Antibody variants against a PadR family regulator

We start with an antibody Fv modelled against a PadR family transcriptional regulator from Actinomycetes.

Target: MASIRLTRPTLEVLQVLLASTDDDPAWGLRICEEAALGSGTVYPILDRLTERGWIASQEEVVPHPGRPARRFYTLTGTGRKLAEEAVRSRLGQRGTPSPALGADA

Starting design: VH: QVQLVQSGAEVKKPGASVKVSCKASGYTFTSYSIHWVRQAPGQGLEWMGYIVARTGKTKYHQNFKDRVTMTRDTSISTAYMELSRLRSDDTAVYYCARTRKDGYEDPFFEYWGQGTTVTVSS VL: DIVMSQSPSSLSASVGDRVTITCKSSQSVYHEGEGANFLAWYQQKPGKSPKLLIYWASTLQSGVPDRFSGSGSGTDFTLTISSLQPEDFATYYCQQAGLPKTFGQGTKLEIK

Here is the predicted structure of the unmutated complex.
């Protein structure tokens, strides 16, 4: 399974993807806005995640009058497991303590 | 109906701070970002930045990075923009804005608050 | 930042005239990943908030009269009003919707 360098911008993108669902899928500008990152950072990350099999993409199926087809991104089964682990590991390493993991349960 | 209602007009002296509120209704507040745009008298529109309502994450335009703070209170569906160290050229109408309506996501500002006039004068 | 330059800064026209406003960006506003031009046009009347007219460069917002149209791609964009009406008396702004978002300086349209 392909690995990927887990930069802070990559982790921010993964968090947006983890929060998305099939009924509320992630797409390029939404990811940029929610991660507070520029497109020049986000799209290369999406390309790498696609190349490494963490995400898949497809164009919007139902045409919306007057709108370009969008490209939706979803975590693969393997990608979701890897993304969850990456985000959990980052939370444990942040300067903000995370002792509340058990308390928040 | 999506609605953004802003706090009332403010008159401030140079060096002070101002905090403008934007109360959202008619949608799930935490599902969208709130953007802030200002307009000086007789001038064009200037994007200041935004806050992600769910996370509190912000992105500021470079021109405001050192003076602007955007926050939100999800319990009352309200976003705030605070601008510090005011000077006379900060006199403007300040708008909050949200992207898209109609059931399709678009990155363009369909919903705007009514605007808050901030006047900075000695 | 992508600089958005509008032309002209102001113009006067008569009811029924065809009006054209141009917007030029310092960099392409075409997003390869989205396959679209992140370009919008807004109308603003005095004392009012801006109103979205056109998005994705050429798509008409719901409720906007079809005398308004947008065209162009990449760096060069045009808003056209095919037959000017008295209620079209306003200031018009183009905007690129990438981050950081930027607006043109505006075009004030006055009716003769």
């Amino acid at each position: 399974m392909a690995s990927i360098r887990l930069t802070r911008p990559t982790l921010e993108v993964l968090q947006v993807l983890l929060a998305s669902t099939d009924d509320d899928p992630a797409w390029g500008l939404r990811i940029c806005e929610e991660a507070a990152l520029g497109s020049g950072t986000v799209y290369p990350i999406l390309d790498r995640l696609t190349e490494r099999g963490w995400i898949a993409s497809q164009e919007e199926v139902v045409p919306h009058p007057g709108r370009p087809a969008r490209r939706f991104y979803t975590l693969t089964g393997t990608g979701r497991k890897l993304a969850e682990e990456a985000v959990r590991s980052r939370l444990g390493q942040r300067g903000t303590p995370s002792p509340a993991l058990g308390a928040d349960a | 109906q999506v609605q953004l209602v802003q706090s009332g007009a403010e008159v401030k002296k140079p060096g002070a701070s101002v905090k403008v509120s934007c109360k959202a209704s008619g949608y799930t507040f935490t599902s969208y970002s709130i953007h802030w745009v200002r307009q000086a008298p007789g001038q064009g529109l200037e994007w200041m930045g935004y806050i992600v309502a769910r996370t509190g994450k912000t992105k500021y335009h470079q021109n405001f990075k050192d003076r602007v703070t955007m926050t939100r209170d999800t319990s009352i569906s309200t976003a705030y923009m605070e601008l510090s160290r005011l000077r006379s050229d900060d006199t403007a109408v300040y708008y909050c804005a949200r992207t898209r309506k109609d059931g399709y996501e678009d990155p363009f500002f369909e919903y705007w608050g009514q605007g808050t006039t901030v006047t900075v004068s000695s | 930042d992508i600089v958005m330059s509008q032309s002209p800064s102001s113009l006067s026209a008569s009811v029924g005239d065809r009006v054209t406003i141009t917007c030029k960006s310092s960099q392409s506003v075409y997003h390869e990943g989205e396959g679209a031009n992140f370009l919008a046009w807004y109308q603003q009347k005095p004392g009012k908030s801006p109103k979205l007219l056109i998005y994705w460069a050429s798509t008409l917002q719901s409720g906007v009269p079809d005398r308004f149209s947008g065209s162009g791609s990449g760096t060069d964009f045009t808003l056209t009003i095919s037959s000017l009406q008295p209620e079209d008396f306003a200031t018009y702004y183009c905007q690129q919707a990438g981050l950081p978002k930027t607006f043109g300086q505006g075009t004030k349209l006055e009716i003769k």

Numbering runs sequentially along each chain, without an antibody scheme. Heavy-chain S33, H35 and Y50 gather around the target's helical E33, while heavy-chain R54 and K57 form salt bridges with target E34 and E12. The light-chain loops rest against target W27, L29, Y43 and R67. Nothing here is measured: the structures are predicted, and each mutation's effect is inferred from a computed assessment of the interface. We compare each variant with the baseline, the best design so far.

1. With light-chain E34->H, predicted affinity decreases, and the starting design remains the baseline. The glutamate lies against target W27 and hydrogen-bonds to target Y43. Histidine may be a poor substitute for that carboxylate, but the variant cannot be placed reliably, so its contacts are unknown.

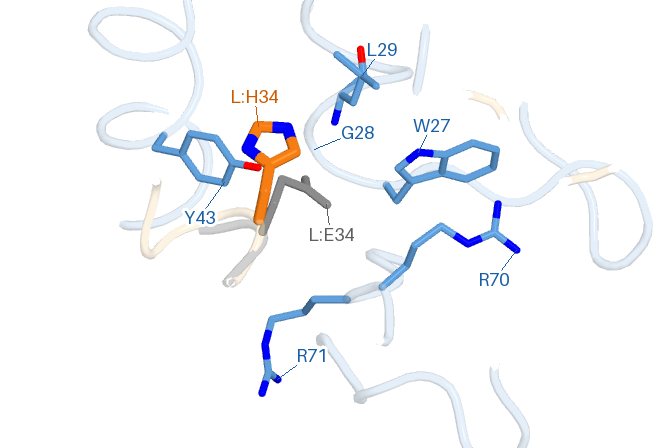
Light-chain E34->H near target W27, L29 and Y43, with the old side chain gray, the new one orange and target residues blue. Each close-up shows one of several predicted models, with close polar atoms joined by dashes; some don't hold up in repeat predictions, and the text doesn't count them.

2. Light-chain G33->R is predicted to strengthen binding and joins the baseline. Glycine only grazes target Y43, whereas arginine lies against the ring and forms a salt bridge with target D47. Its reach and charge apparently suit this helix, even though heavy-chain K57 loses contact with target A35.

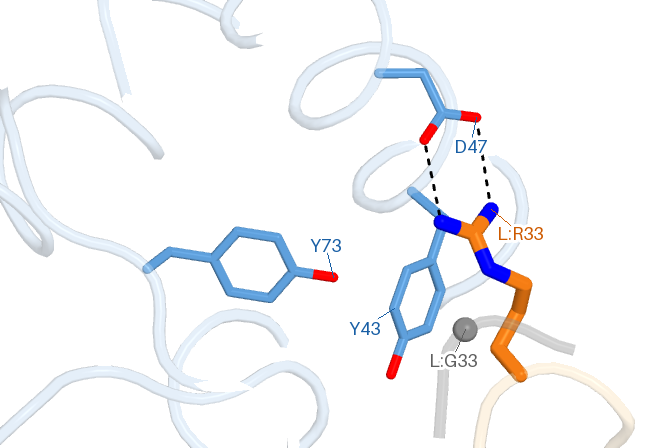
Light-chain G33->R beside target Y43, D47 and Y73.

3. Heavy-chain G103->Y + light-chain R33->G is predicted to bind far more weakly, and we keep neither mutation. Heavy-chain G103 has no consistent target contact, while removing the arginine takes away the partner of target Y43 and D47. No dependable binding geometry emerges, so the tyrosine's share is unclear.

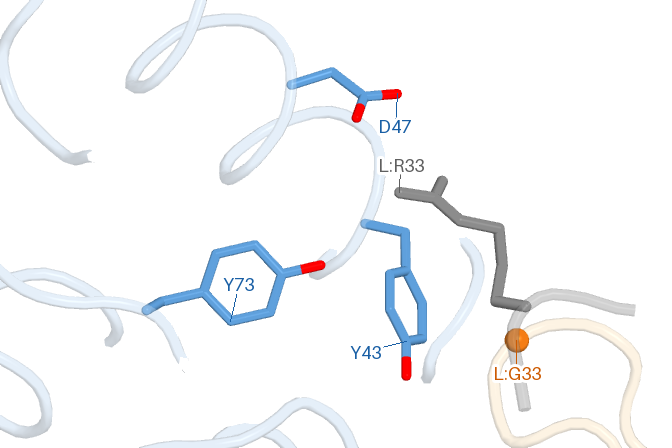
Light-chain R33->G with target Y43, D47 and Y73.

4. Light-chain G35->S leaves predicted affinity about the same, and the baseline stands. Glycine and serine both just brush target P68, so the added hydroxyl seems to find nothing useful.

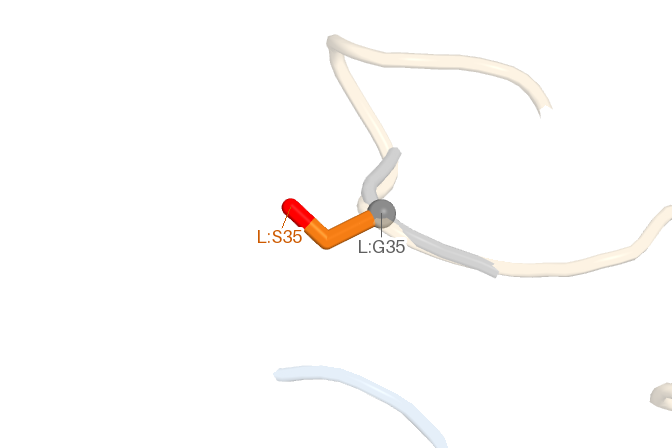
Light-chain G35->S, with no target residue close enough to draw.

5. For heavy-chain R54->Y + K57->N, the predicted effect is strongly negative, so both basic residues stay. Neutral side chains cannot reproduce their salt bridges to target E34 and E12. That is a plausible cause, although the variant's placement is uncertain and we cannot separate the mutations.

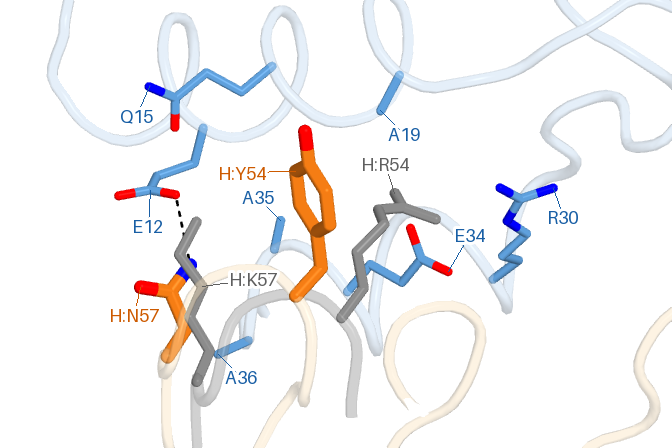
Heavy-chain R54->Y + K57->N near target E12, R30 and E34.

6. With heavy-chain E105->K, predicted affinity increases sharply, giving us a new baseline. The glutamate makes a backbone hydrogen bond to target R70, but sits near the like charge of target E33. Lysine instead forms salt bridges with target D24 and E34, which probably outweighs its proximity to target R30. The surrounding loop adjusts too: heavy-chain G103 and Y104 gain backbone hydrogen bonds to target R70 and W27, respectively.

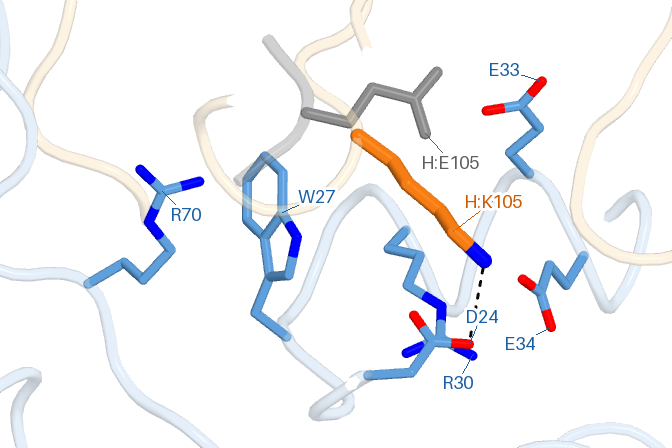
Heavy-chain E105->K among target D24, R30, E33 and E34.

7. Heavy-chain K105->Y + light-chain R33->Y is expected to reduce affinity and is set aside. The heavy-chain tyrosine contacts target W27, L29, R30 and E33, and the light-chain tyrosine meets target S39 and Y43. This packing apparently cannot repay the lost salt bridges to target D24, E34 and D47, or the lost backbone hydrogen bonds of heavy-chain G103 and Y104.

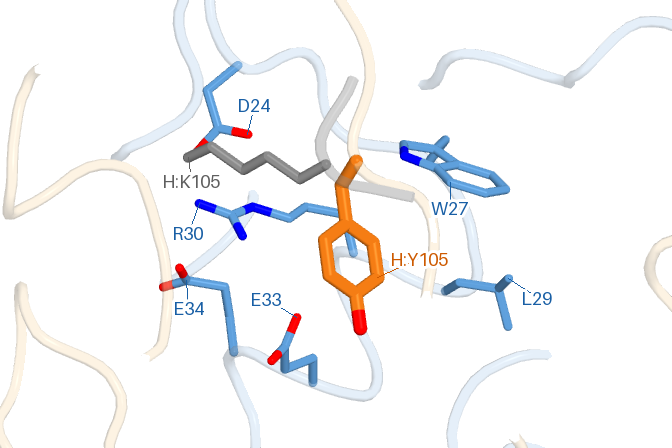
Heavy-chain K105->Y with target W27, L29, R30 and E33.

8. Light-chain R33->F + G35->P is predicted to weaken binding, so the baseline holds. Phenylalanine touches target S39 and Y43 but cannot pair with D47, and proline, like glycine, hardly reaches target P68. The missing charge is a reasonable suspect, though proline may also constrain the loop.

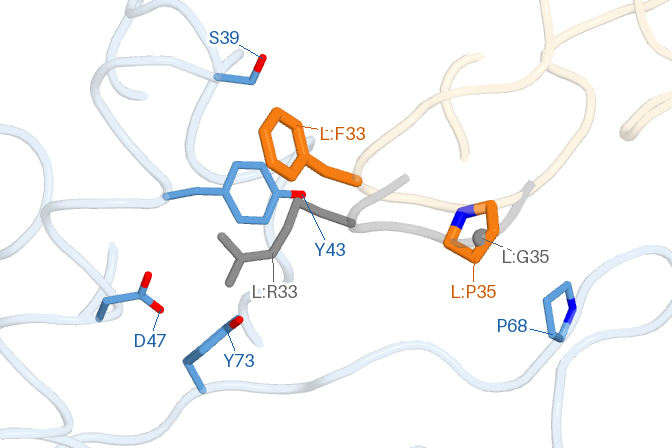
Light-chain R33->F + G35->P near target Y43, D47 and P68.

9. With heavy-chain R54->K + light-chain R33->Y, predicted affinity decreases steeply, and neither is kept. Lysine preserves the charge, yet loses the salt bridge to target E34 and sits near target R30. Tyrosine retains contact with target Y43 but gives up D47. Either loss could contribute, and we see that equal charge need not mean equal contacts.

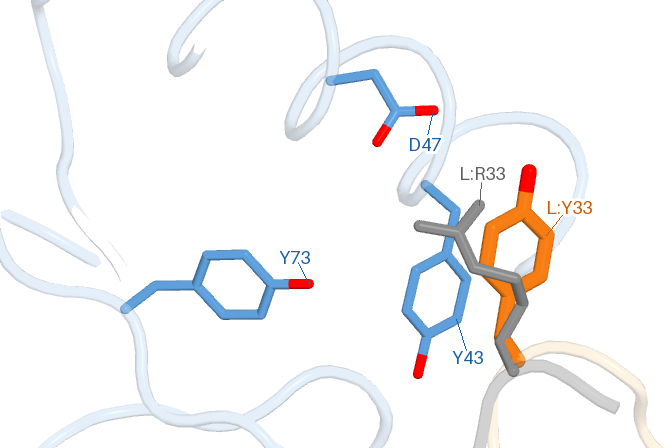
Light-chain R33->Y beside target Y43, D47 and Y73.

10. Heavy-chain Y104->R + light-chain R33->Y is expected to reduce affinity greatly, leaving the baseline in place. Heavy-chain Y104 nestles against target P25, R70 and F72. Arginine keeps the backbone hydrogen bond to target W27 and lies against that residue, but brings positive charge close to target R70. Salt bridges to target D24, R70 and D47 also disappear, so the damage may involve both chains.

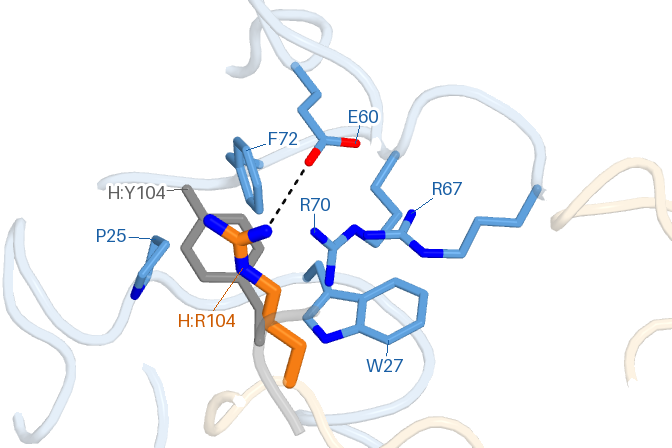
Heavy-chain Y104->R among target P25, W27, R70 and F72.

11. Heavy-chain P107->E + light-chain W56->Y has a negative predicted effect and is dropped. Proline only skims target W27, while glutamate meets target L29 and approaches the acidic E33. The light-chain tyrosine keeps target R67 and hydrogen-bonds to R70, but lacks tryptophan's contacts with target W27 and G66. Charge repulsion and the smaller ring may both matter.

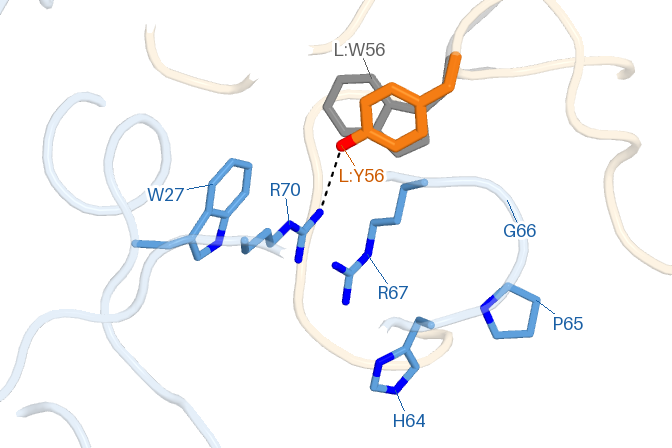
Light-chain W56->Y near target W27, G66, R67 and R70.

12. After light-chain A57->V, predicted affinity is essentially unchanged, and we retain alanine. Neither side chain consistently reaches the target. Some contacts elsewhere fade, including the hydrogen bond from heavy-chain S33 to target E33, without evident cost.

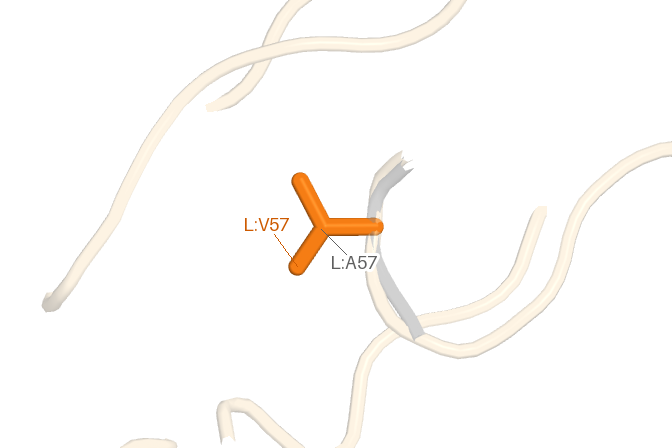
Light-chain A57->V, with no target residue within drawing distance.

13. Heavy-chain T99->V is predicted to bind about as tightly as the baseline and is not carried forward. Neither residue engages the target steadily. Heavy-chain K105 loses its salt bridge to target E34, suggesting that this particular pairing is dispensable.

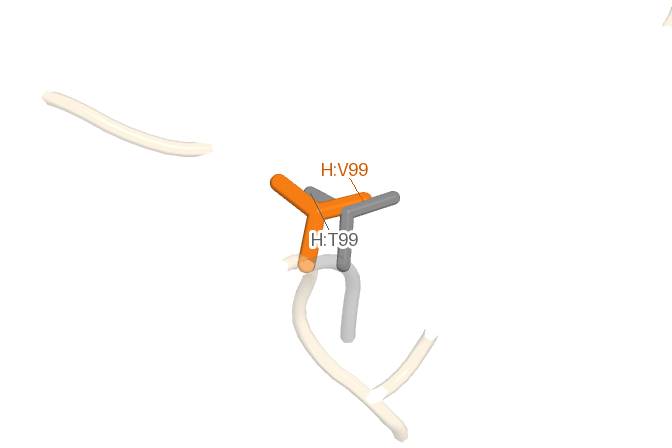
Heavy-chain T99->V, with no target residue near enough to show.

14. Heavy-chain G103->D + light-chain E34->S is predicted to weaken binding greatly, so we keep the baseline. Aspartate preserves glycine's backbone hydrogen bond to target R70. Serine, however, scarcely reaches the target, where glutamate lies against W27 and L29, hydrogen-bonds to Y43 and pairs with R67. The shortened light-chain residue looks the likelier cause, though this variant does not isolate it.

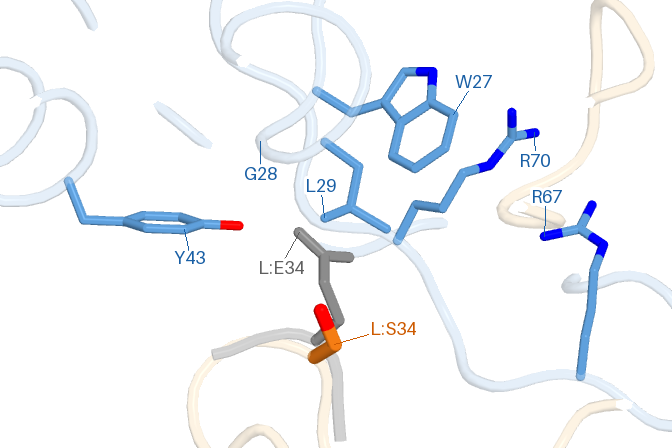
Light-chain E34->S with target W27, L29, Y43 and R67.

15. Light-chain H31->I + P100->I is expected to enhance affinity, and both mutations enter the baseline. Histidine touches target L29 and Y43, whereas its replacement keeps only L29; light-chain position 100 has no steady target contact before or after. Nearby, light-chain E34 gains a hydrogen bond to the backbone of target L29, and light-chain F38 and heavy-chain P107 settle against target W27. A better hydrophobic fit is possible, but neither mutation can take the credit alone.

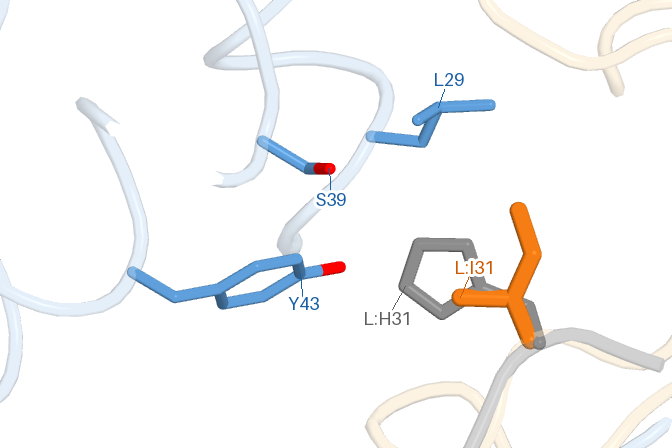
Light-chain H31->I beside target L29, S39 and Y43.

The best design overall carries heavy-chain E105->K with light-chain G33->R + H31->I + P100->I, and it is predicted to bind far more tightly than the start.

Final design: VH: QVQLVQSGAEVKKPGASVKVSCKASGYTFTSYSIHWVRQAPGQGLEWMGYIVARTGKTKYHQNFKDRVTMTRDTSISTAYMELSRLRSDDTAVYYCARTRKDGYKDPFFEYWGQGTTVTVSS VL: DIVMSQSPSSLSASVGDRVTITCKSSQSVYIEREGANFLAWYQQKPGKSPKLLIYWASTLQSGVPDRFSGSGSGTDFTLTISSLQPEDFATYYCQQAGLIKTFGQGTKLEIK

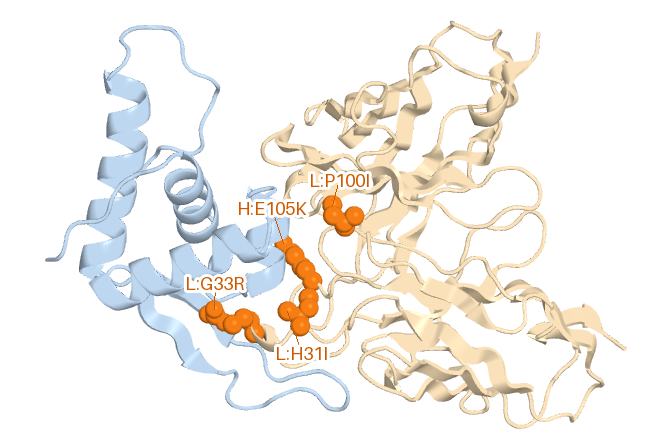
The whole final complex, with the target pale blue, the binder pale orange and side chains that differ from the start as orange spheres.

So what does this target want? The predictions most clearly favor long, positive side chains facing its acidic residues: lysine at heavy-chain 105 for target D24, and arginine at light-chain 33 for target Y43 and D47. They also favor glutamate at light-chain 34, beside target W27, L29 and Y43.

Evidence from paired mutations is less direct, but supports keeping heavy-chain R54 and K57, the aromatic heavy-chain Y104 and light-chain W56, and isoleucines at light-chain 31 and 100 together. Heavy-chain S33, H35 and Y50 supply hydrogen bonds to target E33, although no variant tests them.

The predictions argue against trading salt bridges for aromatic packing, shortening light-chain E34, or placing acids near target E33 and bases near target R70. Small, lone substitutions at positions that hardly reach the target bring no predicted gain.